The binder covers a patch of a Campylobacterota ferredoxin made of loops and short helical stretches. Acidic side chains share this surface with a few nonpolar ones: an isoleucine, a proline, alanines and cysteines. The binder is a helical, arginine-rich minibinder of 87 residues. All structures and changes in binding here are computed, not measured.

The target: MAVIITDICISCDACLDECPTESIVDNDENPTGEDIYYVNPETCTECIGDNDAPACADACPTEGCIQWDNRDSAANPVRDGKTAGEPCVED

The starting binder: PPKRVRRIVDELRNGRSPLMLLRRHALRMIRRQRRRSAATIRMNIRIYFDALIRRVRRELASSSLVRRFVRTVERVFREVSRRIASR

Predicted structure:
């Protein structure tokens, strides 16, 4: 269960500061080798019990950068009907 | 609001300058973007600062505090743009 950070990440560190489960690592720690920040899908909770929307997506300055992972979580009310590949927040 | 925005707003409300915080944020972005071009790094810092201004403006009622914040942001942006150009 997770959100994903996409290739429009500007490496500003804002999302890392906000994650309640400390699931975000910087681009040097990204296990995929991509030069962007990374969300650990094993520890990410999609902010269930913590926020109305993923705190990382709220903090991210690049609109559409943080999206729902294709890992299905139909029981997560935070997704609010959004599907994989959609931005978590649209402001 | 995000933690960084809240901290900046607190600094401004208490009459303190967010200069060092902004400088820290920008220098960290430069360090994080080791494999990106100078133009890309500068653009990304511009994107970050513009978003930060919008968010700080939402939190502050005082136009004078916002103007002071914007002046400080632009000072830092000029400063870091010179540093990026010298890489």
């Amino acid at each position: 269960m997770a959100v994903i950070i996409t290739d429009i990440c500007i490496s500003c560190d804002a999302c890392l500061d906000e994650c309640p489960t400390e699931s975000i690592v910087d681009n040097d720690e990204n296990p995929t080798g991509e030069d962007i920040y990374y969300v650990n899908p094993e520890t990410c909770t999609e902010c269930i019990g913590d926020n109305d929307a993923p705190a990382c997506a709220d903090a991210c300055p690049t609109e559409g950068c943080i999206q729902w992972d294709n890992r299905d979580s139909a029981a997560n009310p935070v997704r609010d009907g959004k599907t994989a590949g959609e931005p978590c927040v649209e402001d | 609001p995000p933690k960084r925005v809240r901290r900046i707003v607190d600094e401004l409300r208490n009459g303190r300058s967010p200069l060092m915080l902004l400088r820290r944020h920008a220098l960290r972005m430069i360090r994080r973007q080791r494999r990106r071009s100078a133009a890309t790094i500068r653009m990304n810092i511009r994107i970050y600062f513009d978003a930060l201004i919008r968010r700080v403006r939402r939190e502050l009622a005082s136009s004078s505090l916002v103007r002071r914040f914007v002046r400080t942001v632009e000072r830092v942006f000029r400063e870091v743009s010179r540093r990026i150009a010298s890489r």

Each variant is built on the baseline, meaning the best design so far, and compared with it. Mutations are always in the binder.

## Variant 1: R4K+R32A

Binder R4 forms salt bridges with target D13 and D17 and also contacts C12 and A14. Binder R32 pairs with target D26 and hydrogen-bonds to Y37 and N27. Given R4K+R32A, predicted binding drops, so the baseline stays.

K4 only grazes target E18, and A32 keeps just its backbone bond to target N27. Salt bridges disappear at both sites, but neither mutation can be blamed alone.

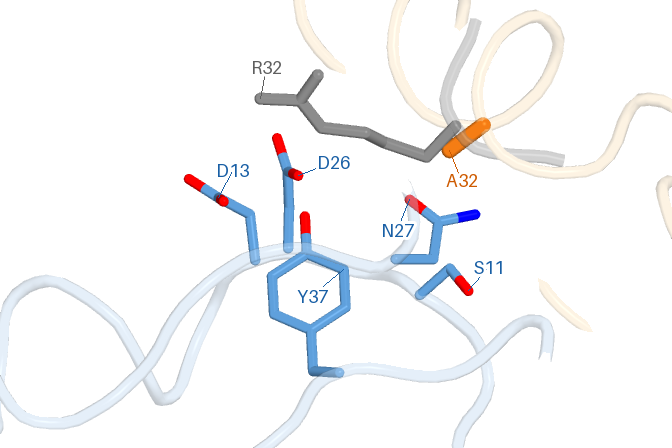
R32A, with the old side chain in gray, the new one in orange, and target residues including D26, N27 and Y37 in blue. In every panel, a dashed line is a polar contact in that particular model; the text follows the consensus of the predictions, so the two can differ.

## Variant 2: M29E+I47R+Y48R

Binder M29 rests against target I10 and C12, with I47 also on the isoleucine and Y48 on the cysteine. With M29E+I47R+Y48R, the binder is predicted to grip the target far worse, and the variant is dropped.

No reliable bound structure emerges. Putting three charges against a nonpolar patch probably costs too much, since they would shed water with little in return.

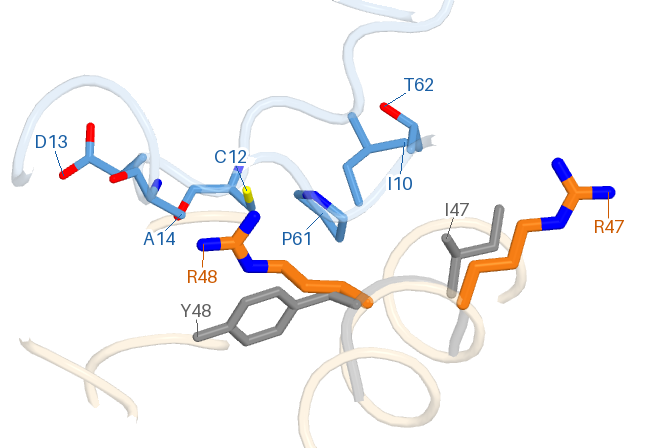
Y48R and I47R laid onto the earlier design's pose, near target I10, C12 and P61.

## Variant 3: P2H+N44M+R54W

Binder P2 sits on target A59 and N44 on target I10, while R54 just reaches target P61. Introducing P2H+N44M+R54W compromises the computed affinity, leaving the baseline in place.

The binder shifts. H2 hydrogen-bonds to the target backbone at A57, D58 and C60, M44 moves to target S11, and W54 skims target E63. Binder K3 gains a backbone bond to target D58 but lets go of D17 and E18. The new bonds may not repay what the shift disrupts.

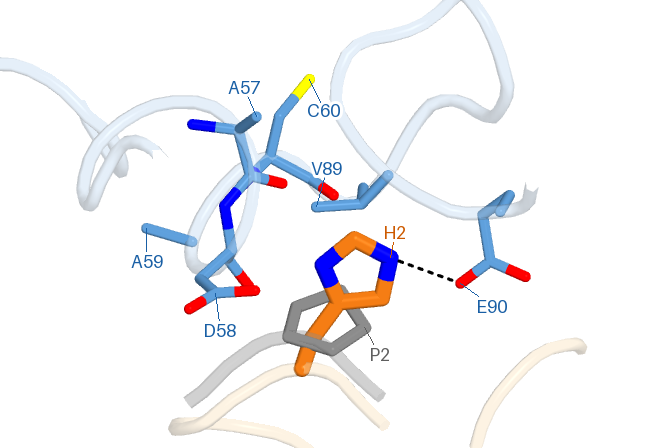
P2H near target A57, D58, A59 and C60, with the old binder laid onto the new pose.

## Variant 4: P2V+K3R+N44W

Binder K3, in the first helix, hydrogen-bonds to target D17 and E18. P2 and N44 lie on target A59 and I10. Once P2V+K3R+N44W is made, the binder is expected to hold far more loosely than the baseline, which stands.

The complex cannot be modelled with confidence. Tryptophan may be too bulky beside target I10, though the other mutations could matter as much.

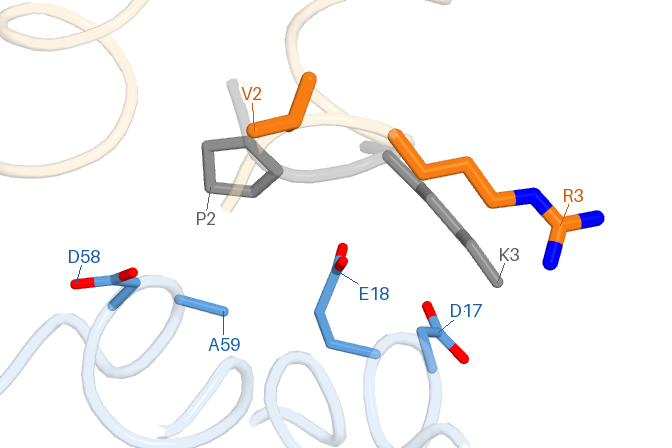
K3R and P2V laid onto the earlier design's pose, beside target D17, E18, D58 and A59.

## Variant 5: P2K+R28K

Binder R28, in the second helix, lies against target D13 and forms a salt bridge with it, while P2 touches target A59. The binder with P2K+R28K is predicted to bind much less avidly than the baseline and is set aside.

K28 keeps the salt bridge but not the packing, and K2 bonds through its backbone to target E18. Neighbouring binder residues K3 and R4 lose some contacts. Extra positive charge apparently cannot replace a close fit, even on an acidic surface.

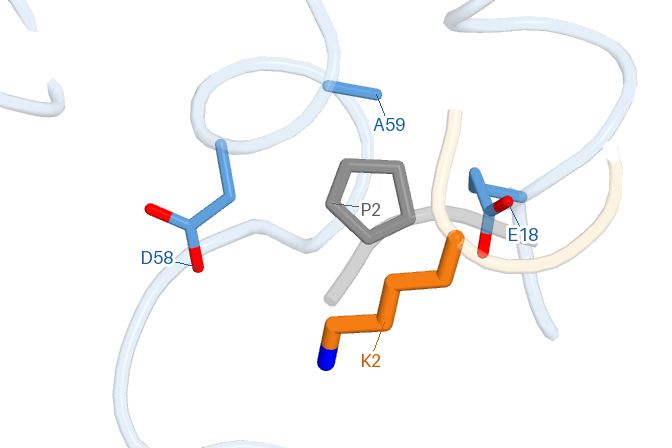
P2K with target E18, D58 and A59.

## Variant 6: K3R+R35E+A51I

Binder K3 holds target D17 and E18, loop residue R35 leans on target D35, and A51 meets target P61. For K3R+R35E+A51I, the modelled interface binds far worse, so nothing carries forward.

There is no trustworthy pose to inspect. E35 may repel target D35, and K3R has now appeared in two large losses, but neither is tested alone.

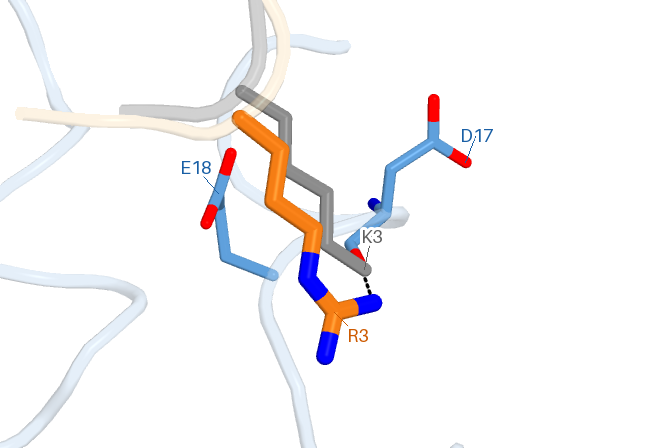
K3R with target D17 and E18.

## Variant 7: R4K+R34L

Binder R4 pairs with target D13 and D17, and loop residue R34 with target D28. Predicted binding, given R4K+R34L, drops sharply, and the baseline is unchanged.

The binder's placement becomes uncertain. Leucine cannot form the salt bridge to target D28, a plausible cost that cannot be separated from the effect of R4K.

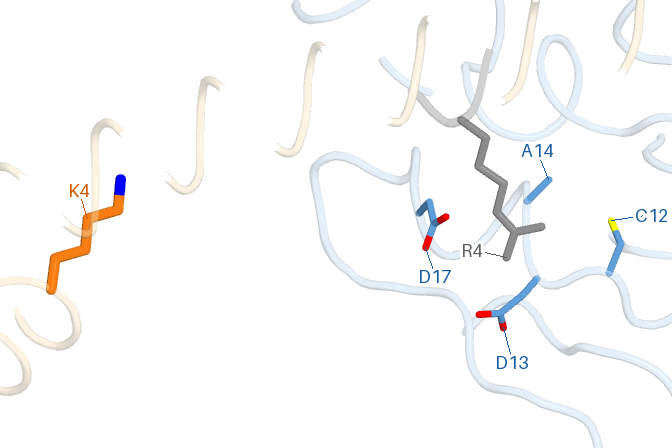
R4K laid onto the earlier design's pose, with target C12, D13, A14 and D17.

## Variant 8: A51F

Binder A51, in the third helix, touches only target P61. With A51F, the binder is predicted to grip the target better, and this becomes the baseline.

The ring spreads across target A59, C60 and P61. Nearby, binder R55 gives up target A59 and gains a salt bridge with D58, while binder R36 loses its bond to target S11. This mutation earns the credit alone, probably because phenylalanine covers nonpolar surface that a methyl group cannot reach.

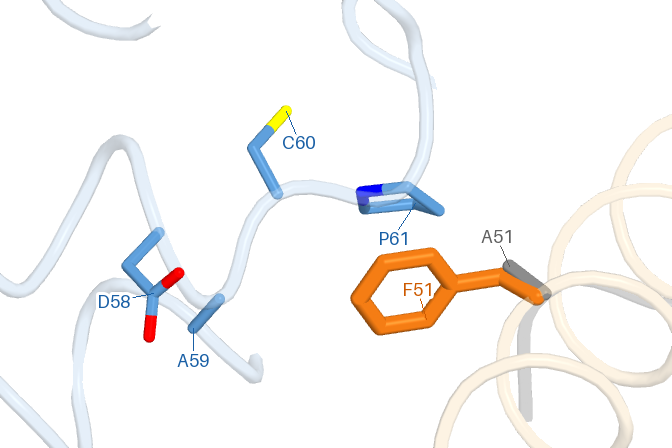
A51F with target D58, A59, C60 and P61.

## Variant 9: Y48F+F51E

Binder Y48 now touches target C12 and P61, and F51 spans target A59 to P61. Introducing Y48F+F51E lowers the computed affinity, so both original rings stay.

F48 retains only target C12, and E51 only target P61. Binder R4 also loses its hold on target C12 and D13. A likely cost is trading a broad hydrophobic contact for a negative charge near target D58, although the missing tyrosine hydroxyl may contribute.

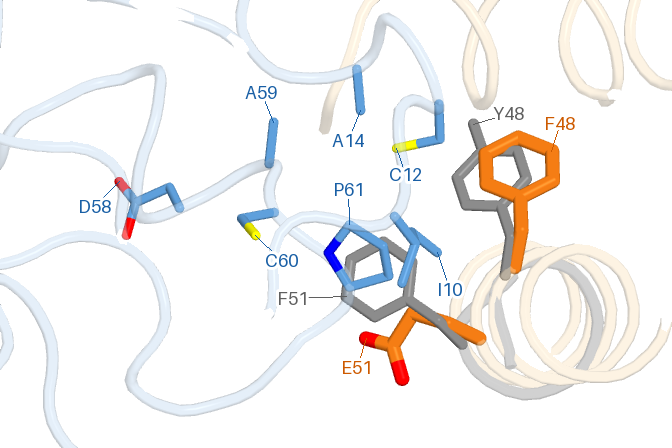
Y48F and F51E among target residues including C12, D58, A59 and P61.

## Variant 10: K3H+F51Q

Binder K3 engages target D17 and E18, while F51 covers target A59, C60 and P61. Once K3H+F51Q is made, the expected grip is far looser than the baseline's, and the pair is discarded.

H3 keeps target E18 but loses the bond to D17, and Q51 reaches only target P61. Binder R4 slips off target D13 and A14. Thinning several parts of the interface together may explain the size of the loss.

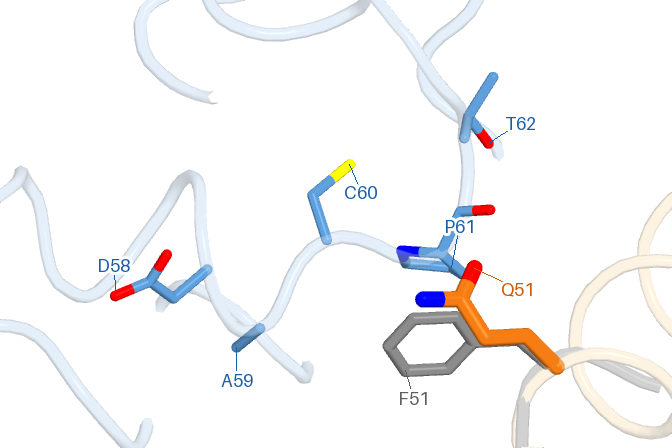
F51Q with target D58 through T62.

## Variant 11: P2Y+K3Y+R32I

Binder P2 touches target A59, K3 bonds to target D17 and E18, and R32 links target D26, N27 and Y37. With P2Y+K3Y+R32I, the binder is predicted to bind less avidly than the baseline, which remains.

Y2 settles on target A14 and E18, and Y3 keeps only its backbone bond to the latter. I32 still meets target D26 and N27, but its side chain cannot make polar bonds. Binder R28 picks up target D26 and Y37 while losing its packing on D13, perhaps an incomplete compensation.

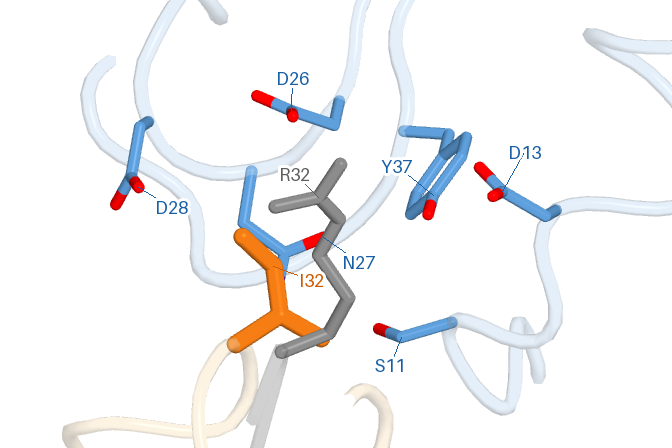
R32I with target residues including D26, N27 and Y37.

## Variant 12: P2H+F51K+R55K

All three positions face one stretch of the target: binder P2 meets its A59, F51 its A59 to P61, and R55 its D58. The P2H+F51K+R55K interface is computed to bind far worse and is not kept.

H2 touches target E18 and A59, and K51 only target P61. K55 bonds to the target backbone but lacks the salt bridge to D58, and binder R4 loses target C12 and D13. Removing the ring at 51 again seems a likely contributor.

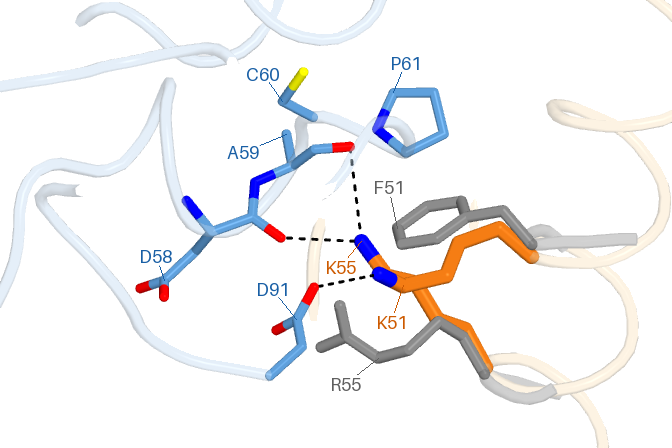
F51K and R55K with target residues including D58, A59, C60 and P61.

## Variant 13: R4I+Q33N

Binder R4 has salt bridges to target D13 and D17 and contacts with C12 and A14. Binder Q33, in the second helix, only brushes target I10 and S11. Given R4I+Q33N, predicted binding rises, and both mutations join the baseline.

N33 hydrogen-bonds to the backbone of target I10, suggesting that the shorter amide fits well here. Yet I4 merely grazes target E18, and binder R36 loses its bond to target C9. The contacts do not fully explain the gain, but the salt bridges at position 4 appear dispensable in this setting.

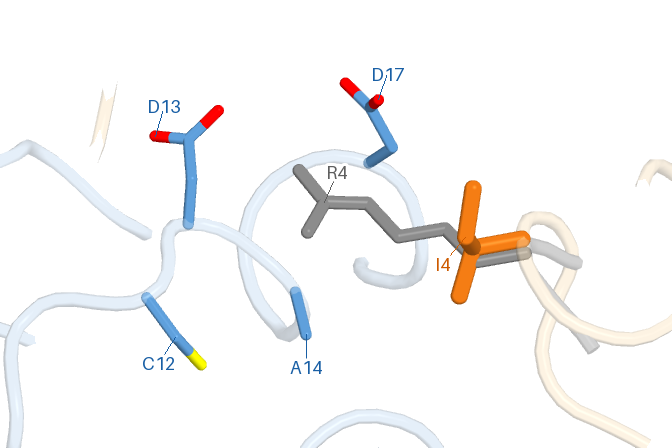
R4I with target C12, D13, A14 and D17.

## Variant 14: E11A+L19R+H25D

Binder E11 lies in the first helix, and L19 and H25 in the second. None touches the target consistently. With E11A+L19R+H25D, the modelled grip improves, and all three carry forward.

The new residues make no lasting target contact either, and binder Y48 loses target P61. Contacts cannot account for this result; an effect on the binder's fold or charge distribution is possible.

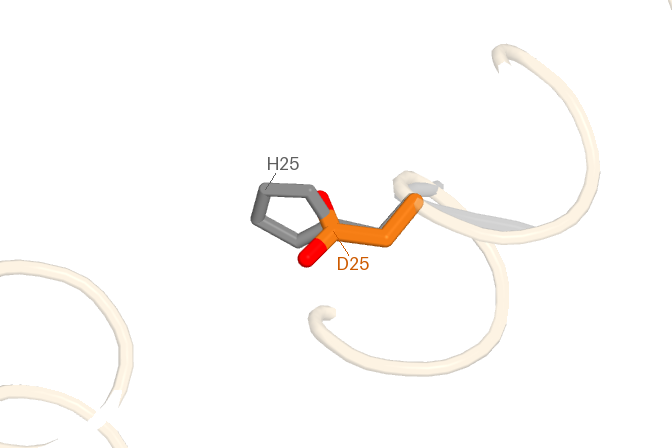
H25D, with no target residue close enough to be drawn.

## Variant 15: R35A+F51W

Binder R35 now forms a salt bridge with target D28, and F51 still covers target A59, C60 and P61. Introducing R35A+F51W leaves the predicted affinity about the same, so the baseline stays.

A35 hardly reaches target D35, while W51 lies across target A14, A59 and P61. The larger ring may offset the lost salt bridge, or both mutations may be nearly neutral.

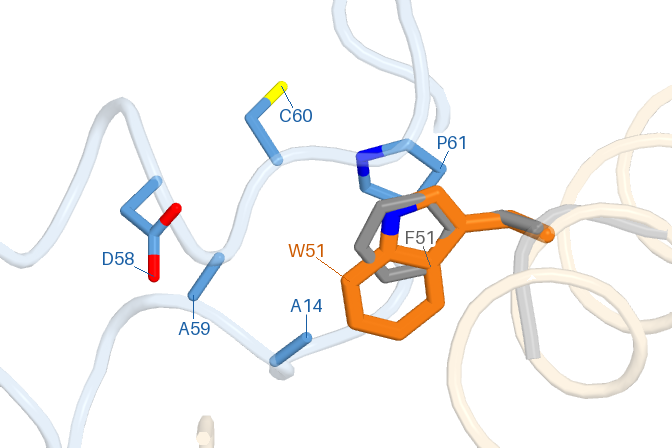
F51W with target A14 and D58 through P61.

## Variant 16: Y48I

Binder Y48, in the third helix, rests on target C12. Once Y48I is made, the binder is expected to grip more loosely than the baseline, so tyrosine stays.

I48 touches target I10 and C12, and binder R32 and I47 gain contacts with target S11 and P61, respectively. These additions do not explain the loss. A flat ring may fit better than isoleucine's branched side chain.

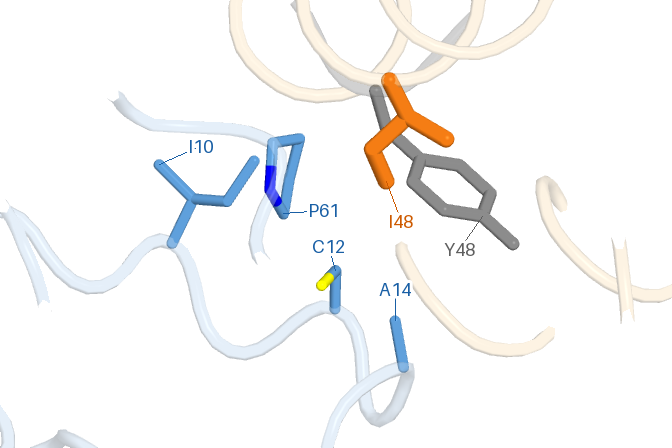
Y48I with target I10, C12, A14 and P61.

## What this target wants

The best design is variant 14, which carries R4I+E11A+L19R+H25D+Q33N+A51F. It is predicted to bind far better than the starting binder, and its interface is modelled with confidence.

Its sequence: PPKIVRRIVDALRNGRSPRMLLRRDALRMIRRNRRRSAATIRMNIRIYFDFLIRRVRRELASSSLVRRFVRTVERVFREVSRRIASR

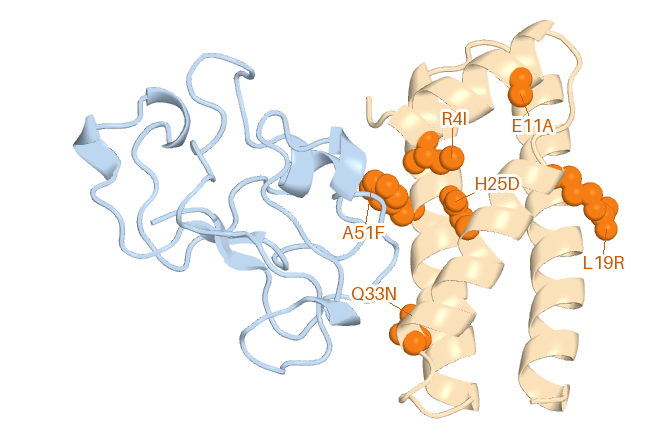
The whole final complex, with the target in pale blue, the binder in pale orange, and side chains that differ from the start as orange spheres.

The predictions favor uncharged packing over the target's nonpolar loops. Binder M29, N44, I47 and Y48 cover target I10 and C12, with tyrosine preferred to isoleucine at 48. The clearest preference is for an aromatic ring at binder position 51, over target A59 to P61. Phenylalanine helps on its own, and tryptophan appears tolerated.

Around these contacts, the favored design places basic side chains by the target's acids: K3 by target D17 and E18, R28 by target D13, R32 by target D26, R34 to R36 by target D28 and D35, and R55 by target D58. Binder N33 adds a bond to the target backbone. Support for these residues comes only from combined mutations or from the modelled structure, and not every salt bridge seems necessary, as binder positions 4 and 35 show.

The predictions argue against charges over target I10 and C12, and against charged or polar replacements for the ring at 51. They also counsel caution with seemingly mild swaps between arginine and lysine, since every variant containing one is predicted to bind worse, though always alongside other mutations.